Client: Which surface of the target does this nanobody cover?

Consultant: It lies across exposed beta strands, a neighbouring helix and nearby loops of a nucleotidyltransferase-like protein from Spirosoma. The surface mixes hydrophobic patches with acidic side chains.

Client: Here is the target sequence: MTDEQFLSEVKRTVLAIDPQAEIWLFGSRARGDSRPDSDWDFLIFTQNDLSGGKRWLFSDEFAELGIETGQAISSIVYPKQSRSKYAVTELYQNVVAEGRQL

And the starting nanobody: QVQLVESGGGLVQAGGSLRLSCAASGRSIRFYVMGWFRQAPGKEREFVAVVFRSSRNTDYAHSVKGRFTISRDNAKNTVYLQMNSLKPEDTAVYYCAVILALSRSGENNYWGQGTQVTVSS

Computed backbone of the complex, before any changes:
Amino acid sequence: MTDEQFLSEVKRTVLAIDPQAEIWLFGSRARGDSRPDSDWDFLIFTQNDLSGGKRWLFSDEFAELGIETGQAISSIVYPKQSRSKYAVTELYQNVVAEGRQL
Amino acid sequence: QVQLVESGGGLVQAGGSLRLSCAASGRSIRFYVMGWFRQAPGKEREFVAVVFRSSRNTDYAHSVKGRFTISRDNAKNTVYLQMNSLKPEDTAVYYCAVILALSRSGENNYWGQGTQVTVSS
């Protein structure tokens, strides 16, 4: 499986949960300094409700995809409706500064 | 359902060190992004450190970078925060988290009950 095929599977998986989600790749895979065993790090913006157990949905789907593909997948999810509030946070800024939107 | 229990807090003099532990149960942490946040009196909870799936894939708040080290031991289902060169401004309740959403307040994360760290001058 090529990197582009893998990213297509990631995108398909996310958009099946929220067709309007935004997906950002960050970390070493986005910088271009990754190793073959490096994480695939994703930041997701969703309009979906994240209350209760629903906040696990993206992470659980990525755990399954990671098992199927043999890839280490990390994800962090932001509510779209609160983006401007989160955009000023240090963690968000560190992550997005090197990110690439899928 | 996940439970997180922090330990290792206490009183320490400025320049000192502490190591915090976060024991997780109910879910294996090996699949998830883990982190530490802290809350000082009268302030909002703030990001401290994050470790992704790989133990070497980490990031830190600027105020603690170079002084604090986050690590994970997936076999023990435990996350650690090694805090060195502590300063009075590091005084806070420290919370372990499963990081599902990144927010200033951490609204969408699962939290432990916290452990108090007090750094005296």

Consultant: Numbering runs sequentially along each chain, with no antibody scheme. Every structure and outcome here is computed by a prediction model, and none is measured.

Client: The binder's CDR2 residue Asn57 hydrogen-bonds to the target's Asp39 and Asp41. N57S: keep or toss?

Consultant: Toss; predicted binding worsens sharply. The variant has no reliable docked structure. Serine is shorter and probably cannot span those aspartates as the amide does.

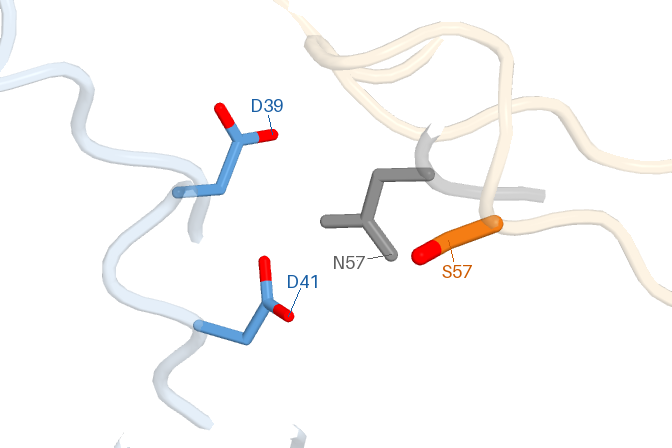
N57S beside the target's Asp39 and Asp41, with the old side chain gray, the new one orange and target residues blue. These views use one predicted model apiece and draw its polar contacts as dashes; the text goes by what most predictions agree on, which may be fewer bonds.

Client: In CDR3, Leu100 rests against the target's Arg55 and Trp56 and pairs its backbone with Val77. How does L100D compare with the current lead, still the starting design?

Consultant: It probably underperforms by a wide margin, and its placement is uncertain. Even with an arginine nearby, burying a carboxylate where a leucine sat is likely to be costly.

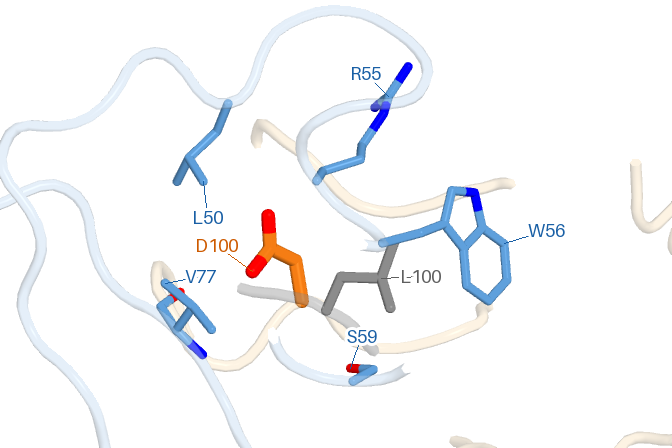
L100D overlaid on the earlier pose, near the target's Arg55, Trp56 and Val77.

Client: Arg53 in CDR2 bonds through its backbone to the target's Asp39 and Ser74, contacts Ala72 and Ser74, and hydrogen-bonds to the Ile73 backbone. Would R53S make a stronger or weaker binder?

Consultant: Weaker, by prediction, with no dependable binding geometry. Serine could keep the backbone bonds, so the loss may lie in the long side chain's reach along the target strand.

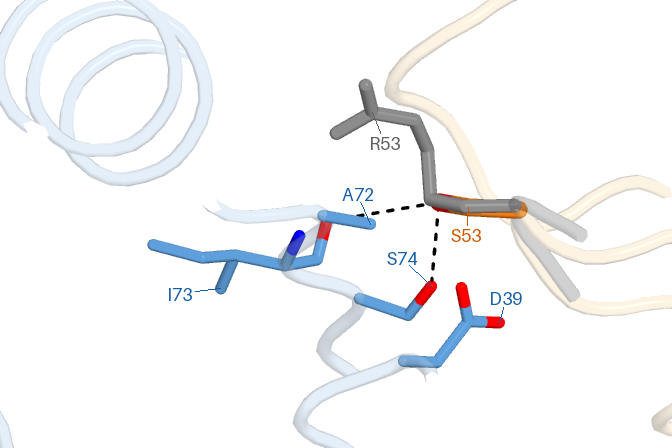
R53S with the target's Asp39, Ala72, Ile73 and Ser74.

Client: Arg27 in CDR1 lies against the target's Trp56 and forms a salt bridge with Asp60. After R27Y, how well does the nanobody bind?

Consultant: Probably less well than before. The model cannot place it with confidence, but tyrosine has no positive charge to offer that aspartate, which may explain the decline.

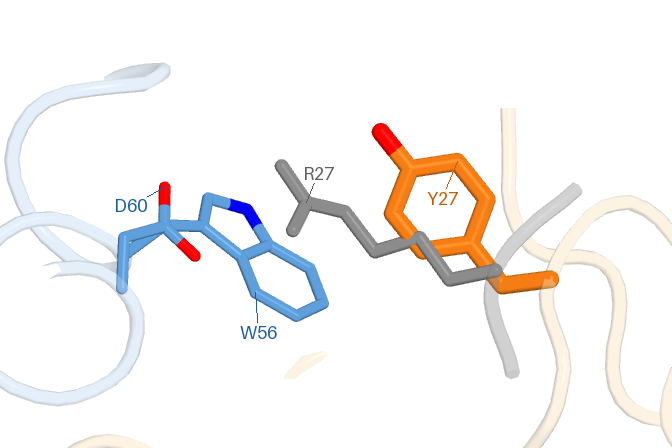
R27Y with the target's Trp56 and Asp60.

Client: Ala101 in CDR3 only grazes the target's Ile76 and Val77. A101V: keep or toss?

Consultant: Keep; predicted binding improves, and this variant becomes the current lead. Valine reaches the target's Leu50 and Pro79, and its extra methyl groups plausibly fill a hydrophobic space that alanine leaves open.

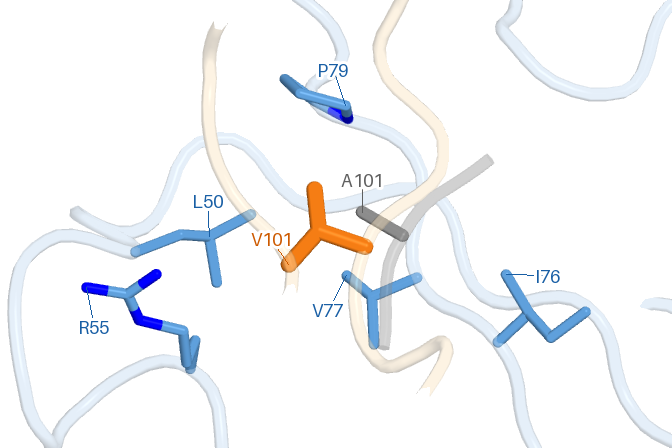
A101V among the target's Leu50, Ile76, Val77 and Pro79.

Client: With Val101 in place, the binder's Arg27 still meets the target's Trp56 and Asp60. How does R27Y compare on this background?

Consultant: It probably underperforms the current lead. This time the contacts are readable: tyrosine stays against Trp56, but the salt bridge is gone. That suggests packing alone is insufficient here.

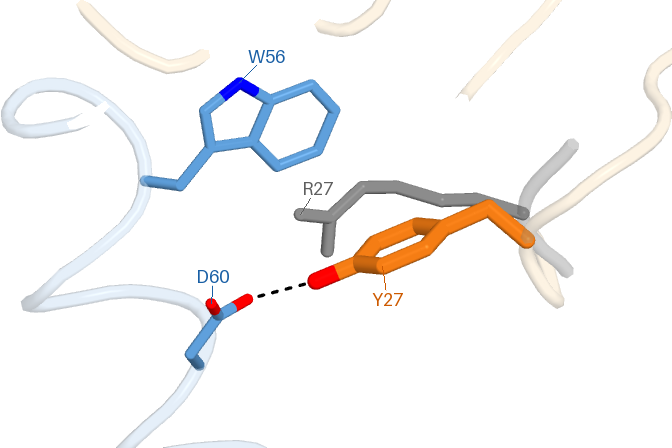
R27Y near the target's Trp56 and Asp60.

Client: Would R27Q, replacing that same arginine beside the target's Trp56 and Asp60, give a stronger or weaker binder?

Consultant: Much weaker, the model predicts, and no convincing complex emerges. Glutamine can donate hydrogen bonds but is shorter and neutral, so it presumably replaces neither the charge nor the broad contact with the tryptophan.

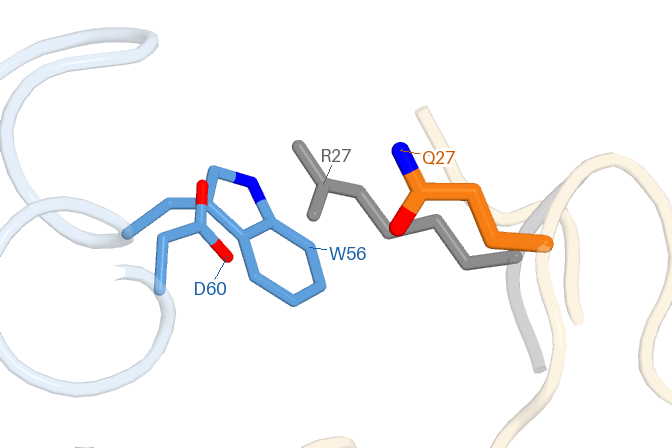
R27Q overlaid on the earlier pose, with the target's Trp56 and Asp60.

Client: The binder's Leu100 sits against the target's Arg55 and Trp56, backbone paired with Val77. After L100I, how well does it bind?

Consultant: Probably less well. Isoleucine keeps those contacts, but its neighbours shift. The binder's Val101 trades the target's Leu50 for Tyr78, Leu102 moves its backbone bond from Val77 to Tyr78, and Arg104 leaves Tyr86, while Asn108 picks up Leu50. Branching close to the backbone may disturb how CDR3 settles.

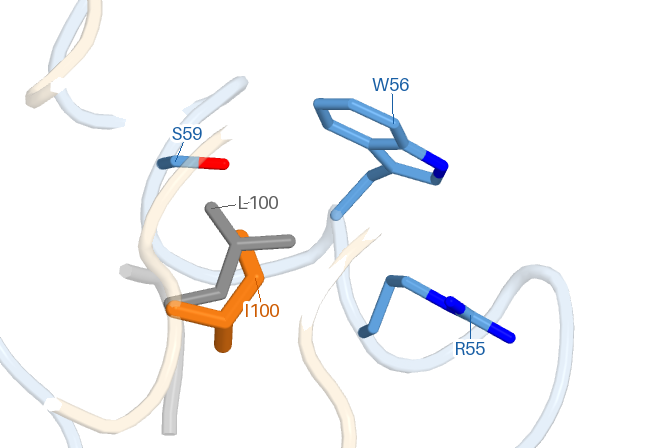
L100I with the target's Arg55, Trp56 and Ser59.

Client: Phe52 in CDR2 nestles against the target's Phe26, Ser74 and Ile76. F52I: keep or toss?

Consultant: Toss; predicted binding falls steeply, and the docking becomes unreliable. Isoleucine is hydrophobic too, so the ring's size and flat shape probably matter.

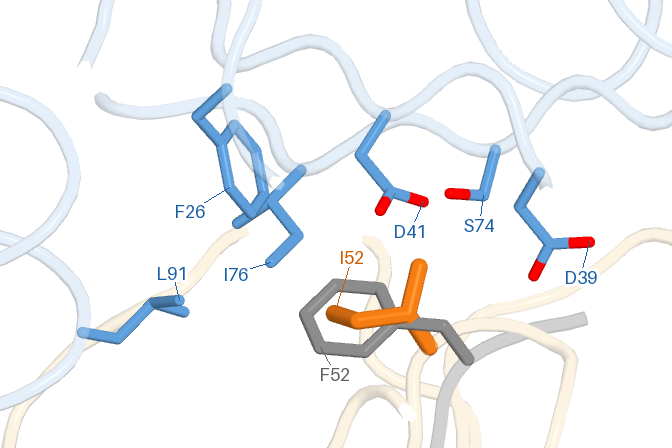
F52I near the target's Phe26, Ser74 and Ile76.

Client: Val98 in CDR3 touches the target's Trp56. How does V98T compare with the current lead?

Consultant: It probably underperforms badly, with no trustworthy pose. Threonine has nearly the same shape, which points to the cost of putting a hydroxyl in a nonpolar spot beside the indole ring.

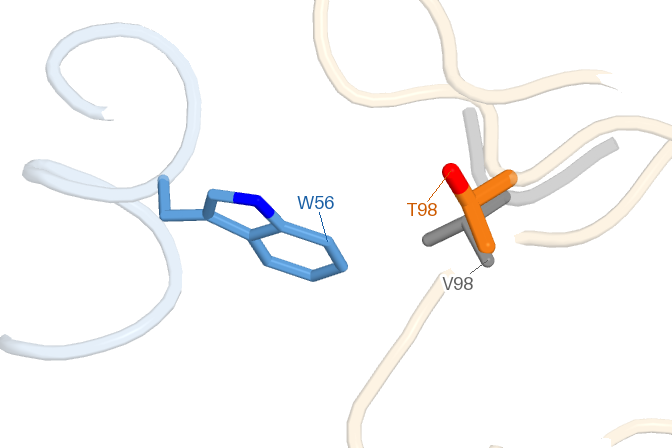
V98T beside the target's Trp56.

Client: Next along CDR3, Ile99 contacts the target's Ile76. Would I99V be stronger or weaker?

Consultant: Stronger in the prediction, so it joins A101V in the current lead. Valine still meets Ile76. A smaller side chain might fit more comfortably, but the contacts themselves do not explain the gain.

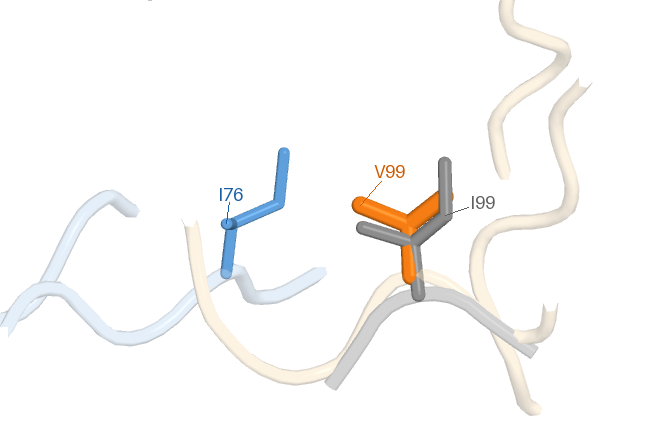
I99V beside the target's Ile76.

Client: The binder's Phe52 still lies on the target's Phe26, Ser74 and Ile76. After F52S, how well does it bind?

Consultant: Probably far less well, and the model finds no settled arrangement. Serine would leave most of the ring's space empty. Together with the isoleucine result, this suggests a need for aromatic bulk.

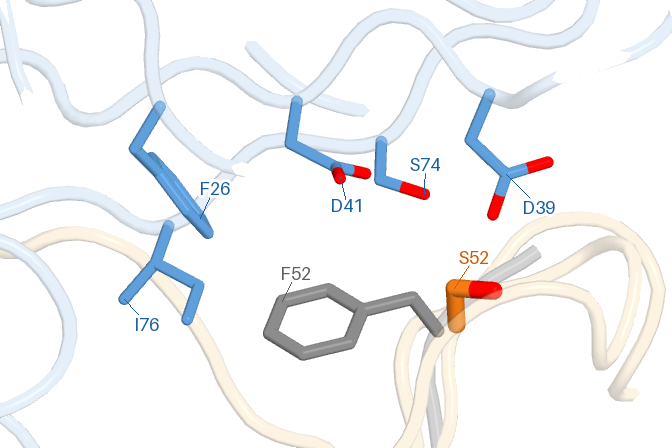
F52S overlaid on the earlier pose, near the target's Phe26, Ser74 and Ile76.

Client: Val33 in CDR1 sits on the target's Ser74 and Ile76. V33I: keep or toss?

Consultant: Toss; predicted binding worsens. Isoleucine touches the same residues, while the binder's Arg104 loses the target's Tyr86. The added carbon may crowd a snug site, though the link to that distant loss is unclear.

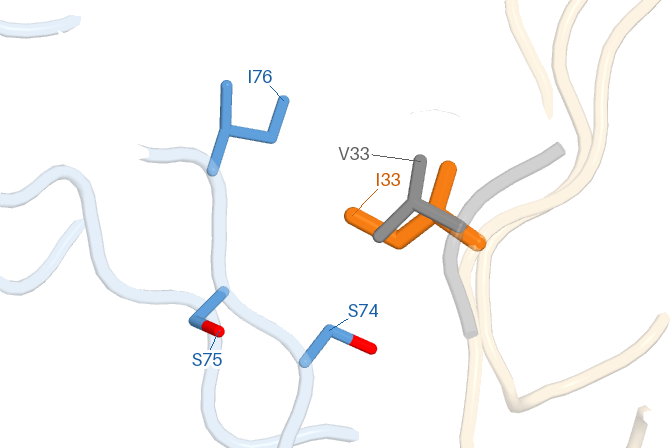
V33I with the target's Ser74, Ser75 and Ile76.

Client: How does V33T, at that same contact with the target's Ser74 and Ile76, compare with the current lead?

Consultant: It probably underperforms. Threonine only brushes Ser74 and Ser75 and no longer presses on Ile76. The position seems to need both valine's size and its nonpolar character.

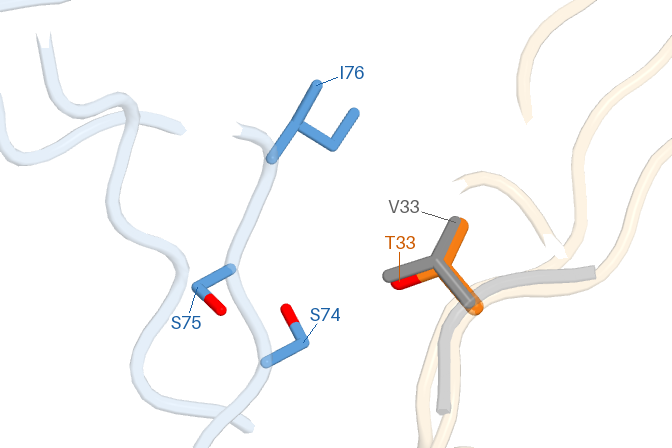
V33T with the target's Ser74, Ser75 and Ile76.

Client: The binder's Asn57 hydrogen-bonds to the target's Asp39 and Asp41 and also leans on Asp39. Would N57F be stronger or weaker?

Consultant: Much weaker, as modelled. The ring contacts the target's Leu91 instead. The binder's Arg53 loses its backbone bond to Asp39, and Leu102 loses Leu43. The target's Glu90 gains a salt bridge from the binder's Lys65 but also sits near its like-charged Asp59. Apparently these new contacts cannot replace the polar attachment to the aspartates.

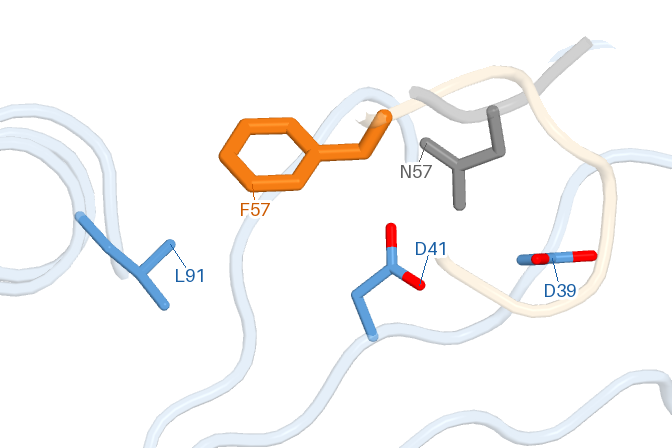
N57F with the target's Asp39, Asp41 and Leu91.

Client: After R27H, where the binder's arginine meets the target's Trp56 and Asp60, how well does it bind?

Consultant: Probably far less well, with no clear docking solution. Histidine is shorter and mostly uncharged at neutral pH. Like tyrosine and glutamine, it likely cannot supply the salt bridge.

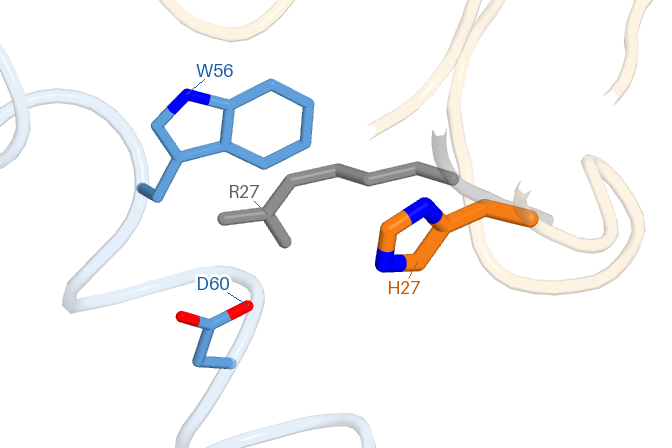
R27H with the target's Trp56 and Asp60.

Client: Tyr110 in CDR3 lies against the target's Arg55 and Trp56 and hydrogen-bonds to Trp56. Y110V: keep or toss?

Consultant: Keep; predicted binding improves greatly, giving a new current lead. Valine retains only the packing on Trp56. The binder's Asn108 gains the target's Leu50, while Phe52 loses Ile76 and Leu102 loses Leu43. Removing the bulky ring may let CDR3 sit better against the helix, although the contacts hardly account for so large a gain.

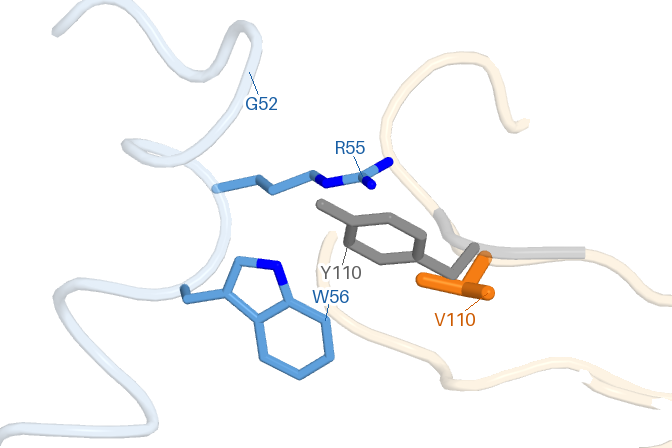
Y110V with the target's Gly52, Arg55 and Trp56.

Client: On this background the binder's Asn57 still rests on the target's Asp39 and hydrogen-bonds to it and Asp41. How does N57S compare?

Consultant: It probably underperforms the current lead. Serine makes only glancing contact with the aspartates, supporting the idea that it is too short. Elsewhere, the binder's Val101 gains the target's Val77, and Asn108 loses its backbone bond to Arg55.

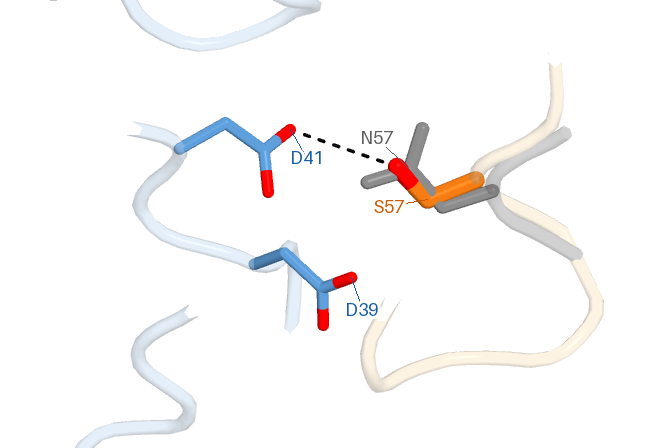
N57S near the target's Asp39 and Asp41.

Client: Which design comes out best?

Consultant: The one carrying I99V+A101V+Y110V, all in CDR3. It is predicted to bind far better than the start, and its interface is modelled with confidence.

Its sequence is: QVQLVESGGGLVQAGGSLRLSCAASGRSIRFYVMGWFRQAPGKEREFVAVVFRSSRNTDYAHSVKGRFTISRDNAKNTVYLQMNSLKPEDTAVYYCAVVLVLSRSGENNVWGQGTQVTVSS

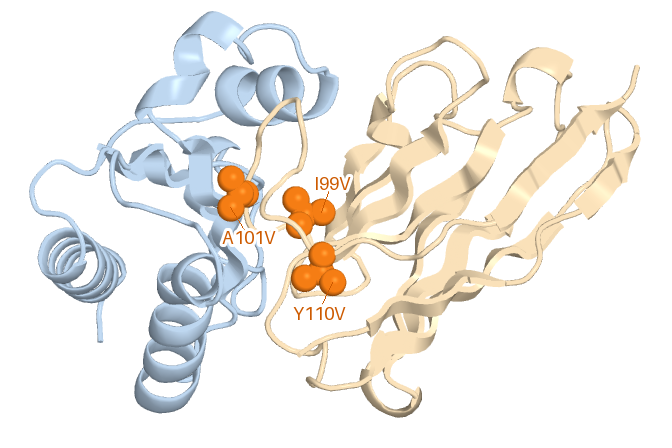
The final complex, with the target pale blue, the binder pale orange and the side chains that differ from the start as orange spheres.

Client: What does this target want from a binder?

Consultant: Around the target's Trp56, the predictions favor nonpolar packing from the binder's Val98, Leu100 and Val110, with Arg27 alongside to pair with the target's Asp60. Along the strands, they favor the binder's aromatic Phe52 against the target's Phe26, and compact valines at binder positions 33 and 99 against Ile76. The binder's Val101 reaches the target's Leu50 and Pro79, while the flanking backbone pairs with Val77. At the target's Asp39 and Asp41, they favor the binder's Asn57 for hydrogen bonding, with the long Arg53 nearby.

On the binder, they argue against neutral replacements at 27, a polar group at 33 or 98, aspartate or isoleucine at 100, serine at 53, losing the ring at 52, and serine or phenylalanine at 57. Fit appears to matter more than bulk: the models prefer a larger side chain at 101, but smaller ones at 99 and 110.